Design review of a minibinder against an alphaproteobacterial hemoglobin

The starting design was a 64-residue minibinder of two helices joined by a loop. Its first helix lay among the helices of the target, a hemoglobin from Alphaproteobacteria, and its second added a smaller set of contacts. All structures and outcomes here came from computation and remain plausible predictions that no experiment has checked.

Target sequence: MNLSQDDIDAIRASYMQLSSDLQHAGDVFYDTLFEHAPDTRNMFLTDMSAQAMKLMSTLGLVVSQLQNSEALEPVVKDLALRHLAYGVEEQHYAQVRAALMHMLTILLERPQADQACAAWGRAYDGLADVMIKIAYPERRGKLPIG

Starting design: MSEDEEEKELAFQFAIQSIFHALFLVFAMASGGNEPLIEELERNFEELEEEYEEARERLRRRRR

Predicted starting complex, target first:
Amino acid sequence: MNLSQDDIDAIRASYMQLSSDLQHAGDVFYDTLFEHAPDTRNMFLTDMSAQAMKLMSTLGLVVSQLQNSEALEPVVKDLALRHLAYGVEEQHYAQVRAALMHMLTILLERPQADQACAAWGRAYDGLADVMIKIAYPERRGKLPIG
Amino acid sequence: MSEDEEEKELAFQFAIQSIFHALFLVFAMASGGNEPLIEELERNFEELEEEYEEARERLRRRRR
């Protein structure tokens, strides 16, 4: 994953805006994810409100230290294989992406929301594309070649 | 909800956490390899893996 300095700046700026009410940002994100099945939100973790706050707080730590990225393919490969073993599916990456973009769109003012969505989209897609390529290679290798 | 649908929903909820863990880990490593932060992220994910496995086991016990 390779992010420009402009992307890093936009990601940091978006976090600073969200940080005015981190609990609300996390709640919007998780509400979006569970819209399809609200009654299931505690199947995995019993306190999703606390988890939402933990997610947003951890994001702050990693974003505050974010610098120009290096190629980290071996680490991403291990993560992709672990996720596959647990039953993570390719469509889950799309669902998380959509919830992230929704959170940014409704909580940030334009044009900052547009910049943030573009920067977050590049960061997310850069990671997700590598993980999907590793975990589901049959779909990429099934293109009609001969 | 069918048993197959419940397992898929559990995997979805784990996928949310695991995808953000991967993103956070890559961000931490890209930032010059902050070892204390990387270790904390790995510990947090190990806890999530344990909770996911326990939740899967709860679901399987109800099937029995």

On the binder's first helix, F12, I16, I19, F20, L23, F24 and F27 met a largely hydrophobic surface that included target L33, F34, L55, V62, V96 and L127. Binder E9, Q13, Q17 and S18 supplied hydrogen bonds. On the second helix, binder E49 formed a salt bridge with target R82, and binder Y52 rested against target F44 and Y86.

Step 1 combined I19L and L48I. Binder I19 had touched target Y93, V96 and Y124, while L48, on the second helix, had touched target F44 and L45. Predicted binding was greatly reduced, and the binder could not be placed reliably. Both swaps preserved size and hydrophobicity, so the position of a side-chain branch probably mattered at one site or both.

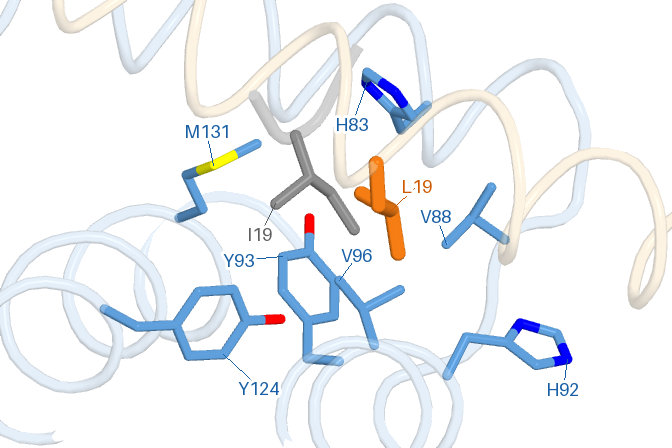
Binder I19L near target Y93, V96 and Y124, with the old side chain gray, the new one orange and target residues blue. Throughout, dashed lines are the polar contacts of just the one model drawn; the text goes by what most predictions agree on, which may be fewer bonds.

Step 2 made E6S and F14L, early in the first helix, where the glutamate had touched target M43 and the phenylalanine target F44 and Y86. The pair was predicted to destabilize the complex severely. No dependable structure emerged. Loss of aromatic packing was a plausible cause, though the serine may have contributed.

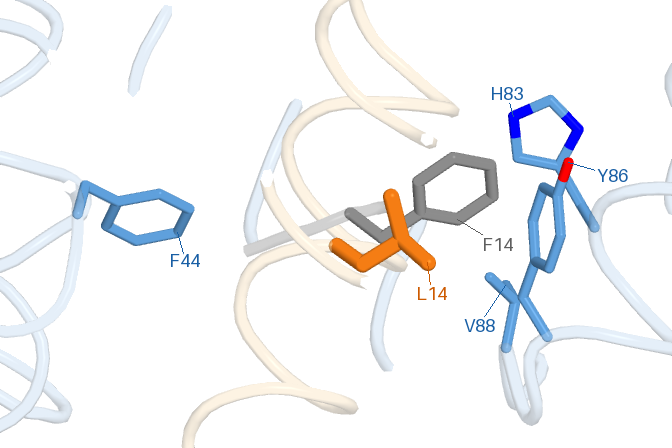
Binder F14L beside target F44, H83, Y86 and V88.

Step 3 introduced F24M and A30S, later in the same helix. Binder F24 had lain against target L55, T58, L59 and V62, while A30 had only grazed the target loop around S69. Predicted binding was improved, and this became the working design. The methionine kept those contacts except L55, and the backbone of S30 hydrogen-bonded to that of target S69. A flexible side chain may have fitted more easily than the ring, or the loop contact may have helped.

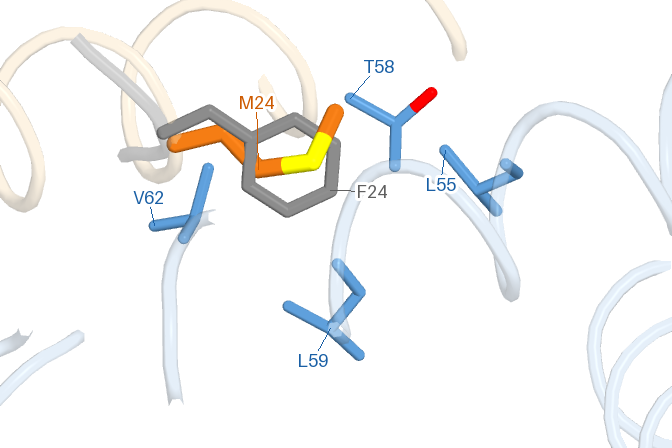
Binder F24M with target L55, T58, L59 and V62.

Step 4 tried Q13R and F14Y. Binder Q13 had touched target F34 and F44 and hydrogen-bonded to T40, while binder F14 had met target F44 and Y86. Predicted binding fell sharply, leaving the binder's position uncertain. Arginine may have been too long for the glutamine's site, or the added hydroxyl may have lacked room.

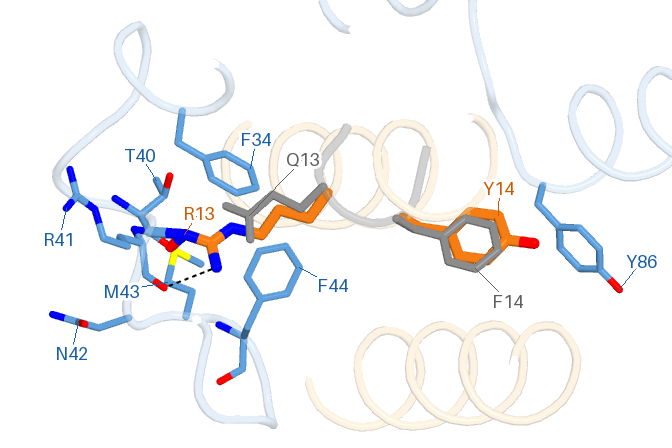
Binder Q13R and F14Y near target F34, T40, F44 and Y86.

Step 5 paired A22I, in the middle of the first helix, with L48M. The alanine had touched target L79 and the leucine target F44. Predicted binding was reduced. M48 stayed on target F44 and I22 gained target H83, L127 and M131, but hydrogen bonds from binder Q17 to target Q51 and from the binder S18 backbone to target H83 disappeared. The added bulk may have shifted the helix away from its polar partners.

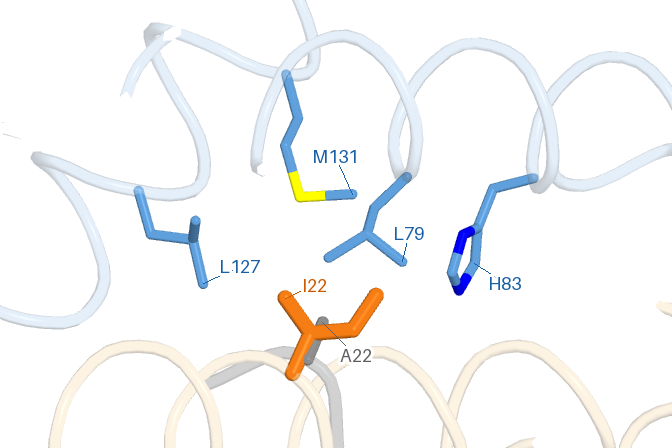
Binder A22I among target L79, H83, L127 and M131.

Step 6 made the single mutation V26L, at a first-helix position that had touched target M1. It was predicted to stabilize the complex and joined the working design. The leucine nestled against target V75, V76, L79 and L127, while binder F27 gained target L127 and binder F45 gained target L79. A few neighboring contacts lapsed, but the longer side chain apparently filled a hydrophobic patch beyond valine's reach.

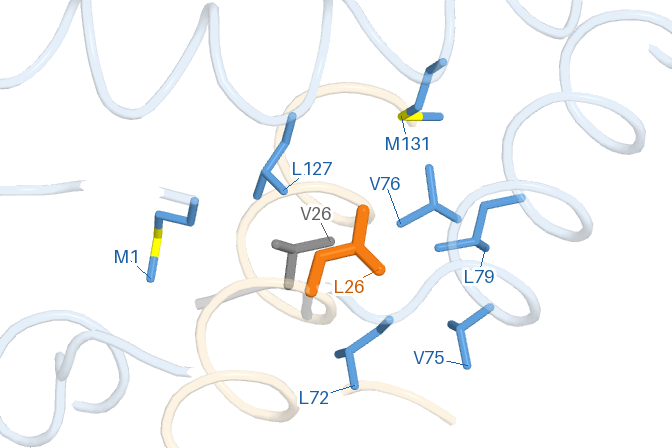
Binder V26L with target M1, V75, V76, L79 and L127.

Step 7 combined Q13I and L37V. Binder Q13 had hydrogen-bonded to target T40 and the F44 backbone, and L37, on the second helix, had touched target L61 and V62. Predicted binding was much reduced, with no trustworthy arrangement of the chains. Isoleucine cannot make side-chain hydrogen bonds and valine is shorter than leucine, so either could have been responsible.

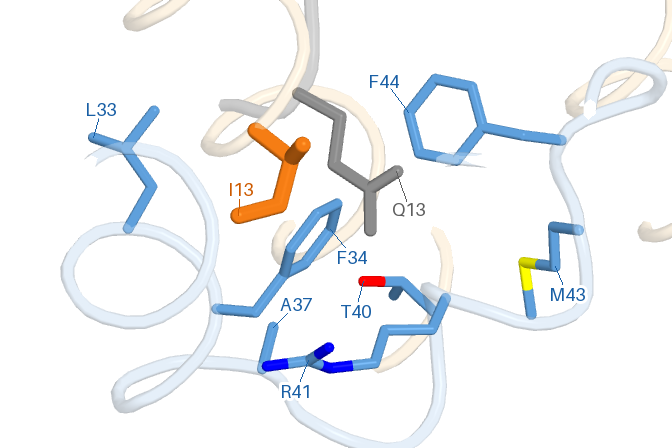
Binder Q13I beside target F34, T40 and F44.

Step 8 brought L25R in the first helix and E51D in the second. The leucine had only brushed target L79, and the glutamate had rested on target F44 and L45. The mutations were predicted to destabilize the complex greatly. Without a reliable structure, the effects of the new positive charge and the shorter acidic side chain could not be separated.

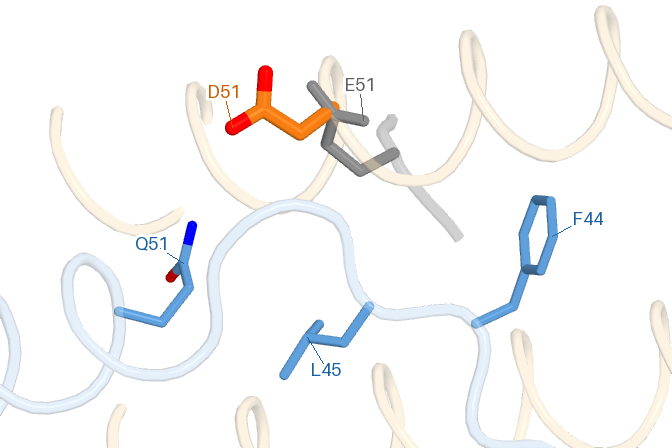
Binder E51D near target F44, L45 and Q51.

Step 9 put I16L with L25R. Binder I16 had sat against target L33, F34 and V96, and binder L25 at the edge of target L79. Predicted binding dropped steeply. L16 exchanged target F34 for H92, R25 lay close to target R82, and binder E9 and Q13 lost hydrogen bonds to target T40. Repulsion between the arginines and altered packing at position 16 were both plausible costs.

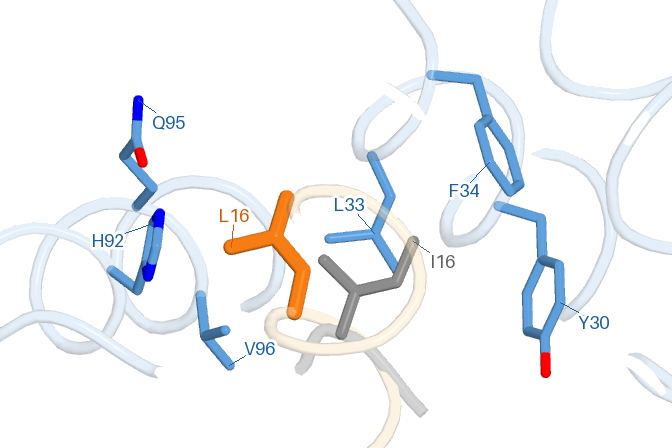
Binder I16L among target L33, F34, H92 and V96.

Step 10 combined Q17I with L25R, again replacing the leucine near target L79. Binder Q17 had hydrogen-bonded to target Y30 and Q51 and touched F44 and L45. The complex was predicted to be far less stable. I17 touched target Y30 and F44 without those bonds, while R25 met target L79 but again approached R82. Lost polar pairing probably compounded the charge repulsion.

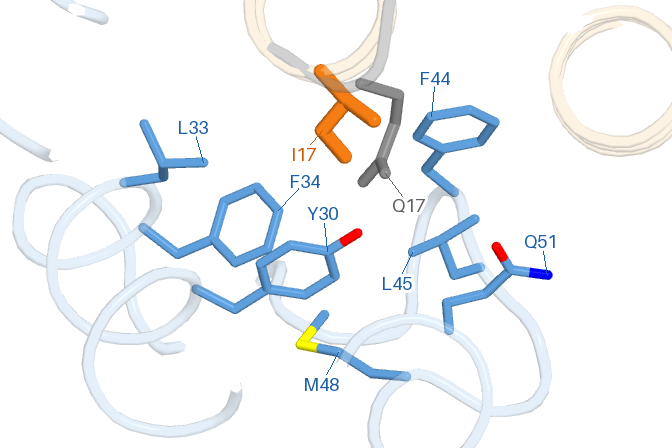
Binder Q17I with target Y30, F44, L45 and Q51.

Step 11 made L23F and N44L. Binder L23 had touched target Y124 and L127, and N44, on the second helix, had skimmed target K54 and T58. Predicted binding was greatly reduced. Yet F23 added target W120 and A123, and L44 settled against target K54 and T58. Binder F14, Q17 and F27 lost some packing, perhaps because the ring displaced the helix, but the contacts did not clearly explain so large a decline.

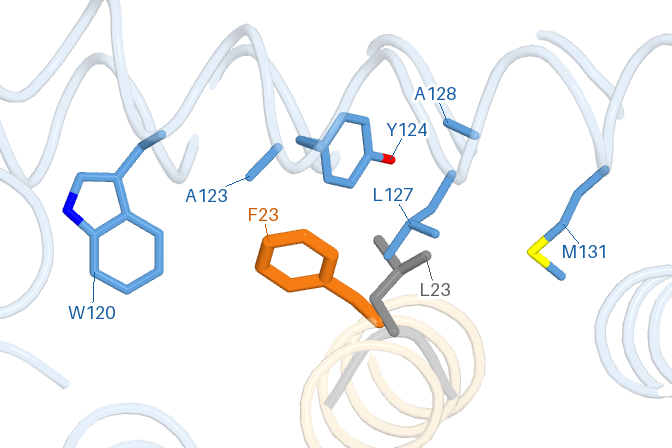
Binder L23F beside target W120, A123, Y124 and L127.

Step 12 tried L10G and F27L, toward opposite ends of the first helix. The leucine had touched target M43 and F44, and the phenylalanine target M1, L66, A123 and L127. The pair was predicted to destabilize the complex severely, and no credible binding geometry remained. Both mutations removed hydrophobic surface, and glycine may also have loosened the helix.

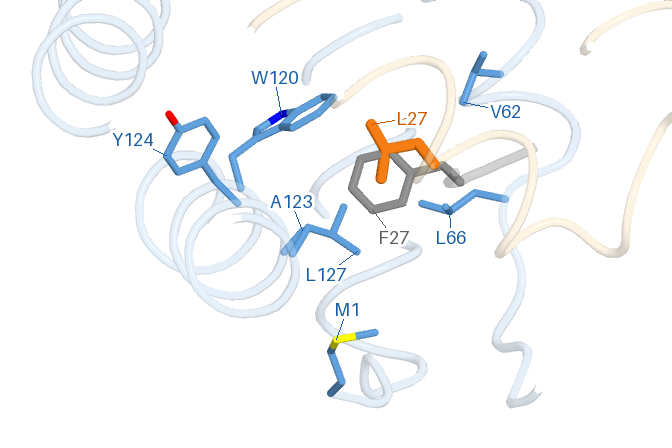
Binder F27L among target M1, L66, A123 and L127.

Step 13 introduced F12Y and I19A. Binder F12 had met target L33, H36, H92 and Q95, while binder I19 had met target V88, H92, Y93 and V96. Predicted binding was far weaker, and the interface could not be resolved with confidence. Alanine probably left a hydrophobic space unfilled, although the tyrosine hydroxyl could also have interfered.

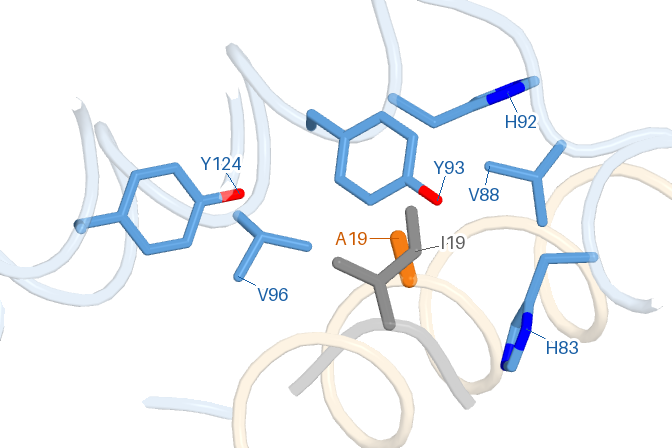
Binder I19A with target V88, H92, Y93 and V96.

Step 14 changed the second helix with F45L and E51L. The phenylalanine had touched target L79 and H83, and the glutamate target F44 and L45. Predicted binding was sharply reduced, with no reliable placement of the binder. Losing the ring beside target H83 may have mattered, as may replacing a charged residue with a hydrophobic one.

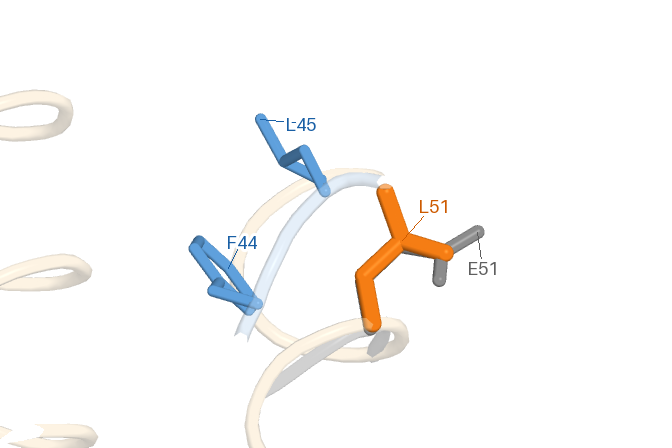
Binder E51L, laid onto the earlier design's pose, near target F44 and L45.

Step 15 made F45Y and E51K, replacing the same ring by target L79 and H83 and the same glutamate by target F44 and L45. The pair was predicted to stabilize the complex, and both entered the working design. Y45 kept target L79 and hydrogen-bonded to H83, while K51 retained target F44. The binder S18 backbone lost its bond to target H83, and binder E47 lost a salt bridge to target K54. A ring bearing a hydroxyl plausibly suited the adjoining leucine and histidine, but the lysine's share was not isolated.

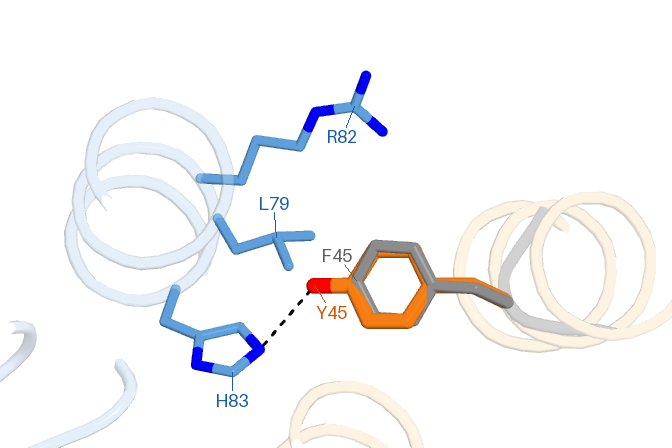
Binder F45Y beside target L79, R82 and H83.

Step 16 combined Q13I and I19L. The glutamine had hydrogen-bonded to target T40 and F44, and the isoleucine had touched target V88, H92, Y93 and V96. Predicted binding was greatly reduced. I13 touched target F34 and T40 without hydrogen bonds, and L19 traded target V88 and H92 for H83 and M131. Binder E9 also lost its bonds to target H36 and T40, suggesting a wider disturbance of the polar contacts.

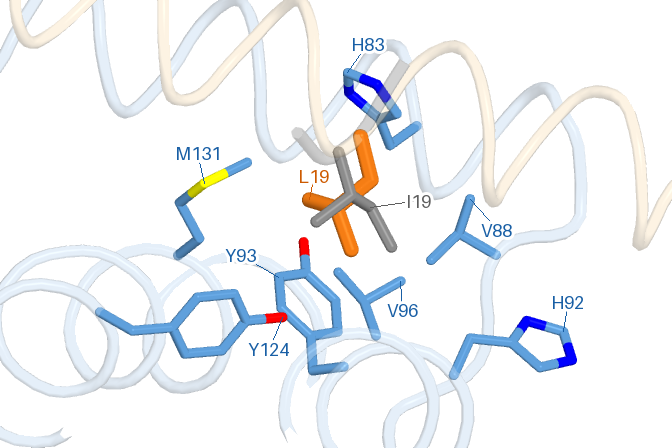
Binder I19L among target H83, Y93, V96 and M131.

Step 17 paired I16L with Q17I. Binder I16 had touched target L33, F34 and V96, and binder Q17 had bonded to target Y30 and Q51. The mutations were predicted to destabilize the complex strongly. L16 lost target V96, while I17 lay against target F34, F44 and L45 with no hydrogen bonds. With L25R absent, this suggested that at least one of these mutations carried its own cost.

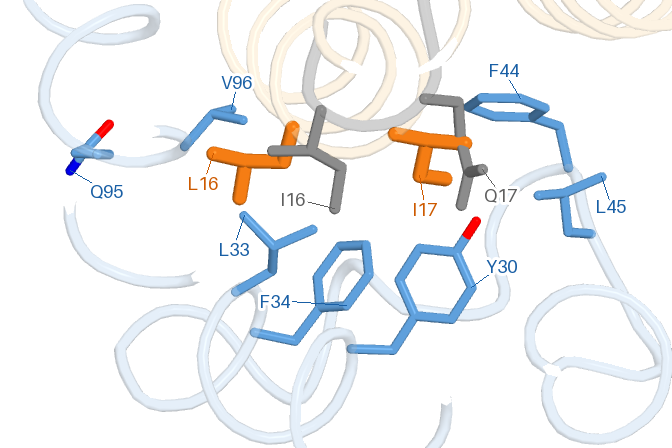
Binder Q17I and I16L with target Y30, L33, F34, F44 and V96.

Step 18 made I19L alone, in the site lined by target V88, H92, Y93 and V96. Predicted binding fell far below that of the working design. The leucine exchanged target V88 for H83, binder F14 lost target F44, and binder Q17 lost its bond to target Q51. Isoleucine's branch near the backbone apparently helped seat the helix in a way its isomer could not.

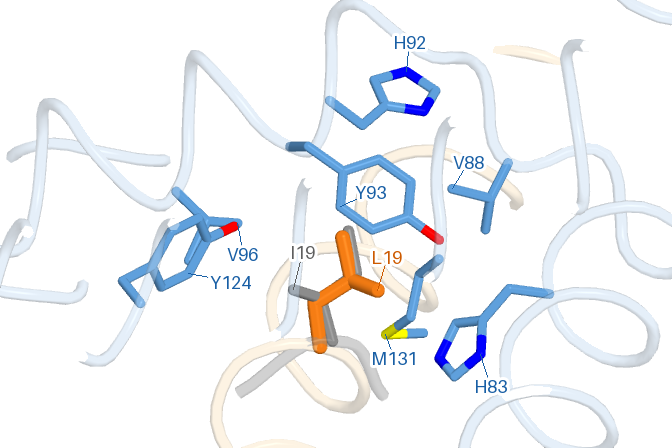
Binder I19L near target H83, V88, H92, Y93 and V96.

Step 19 tried L25R and M29K, late in the first helix, where the leucine had grazed target L79 and the methionine had touched target V75. Predicted binding was greatly reduced. K29 kept target V75, and R25 again sat close to target R82. Repulsion was a likely contributor, though placing lysine against valine may also have been costly.

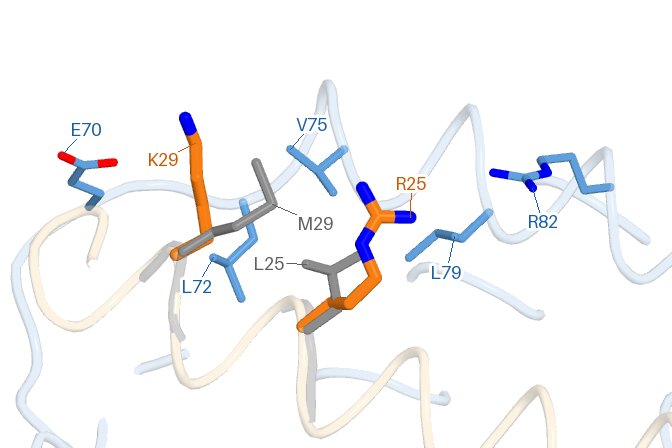
Binder M29K and L25R beside target V75, L79 and R82.

The best design was the one reached in step 15, carrying F24M, V26L, A30S, F45Y and E51K. Its predicted binding was greatly improved over the start, and its interface was modelled with confidence.

Final design: MSEDEEEKELAFQFAIQSIFHALMLLFAMSSGGNEPLIEELERNYEELEEKYEEARERLRRRRR

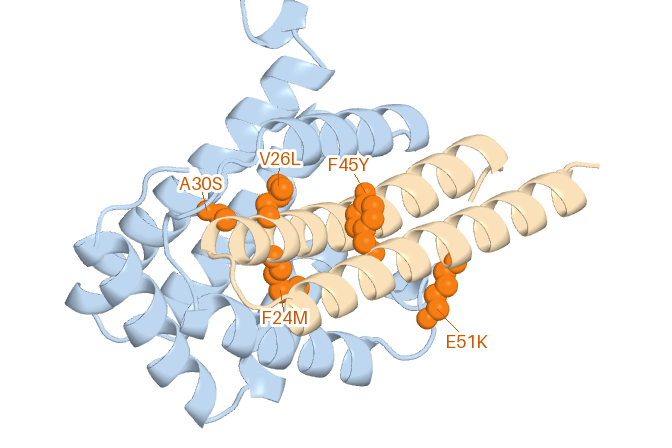
The whole final complex, with the target pale blue, the binder pale orange and side chains that differ from the start as orange spheres.

Against this target, the predictions favor a first helix with closely fitted hydrophobic side chains. The clearest evidence is for isoleucine at binder position 19, against target V88, H92, Y93 and V96, and leucine at 26, against target V75, V76, L79 and L127. Paired mutations give less direct support for keeping binder L10, F12, F14, I16, L23 and F27, and for hydrogen-bonding glutamines at 13, facing target T40 and F44, and at 17, facing target Y30 and Q51. Also favored as pairs are methionine at 24 with serine at 30, by the target loop, and tyrosine at 45, bonded to target H83, with lysine at 51.

The predictions argue against making those glutamines hydrophobic, adding bulk at binder positions 22 or 23, or placing arginine at 25 near target R82, although each was only tried alongside another mutation. They favor added hydrophobic contact where it fits without disturbing the hydrogen bonds along the first helix.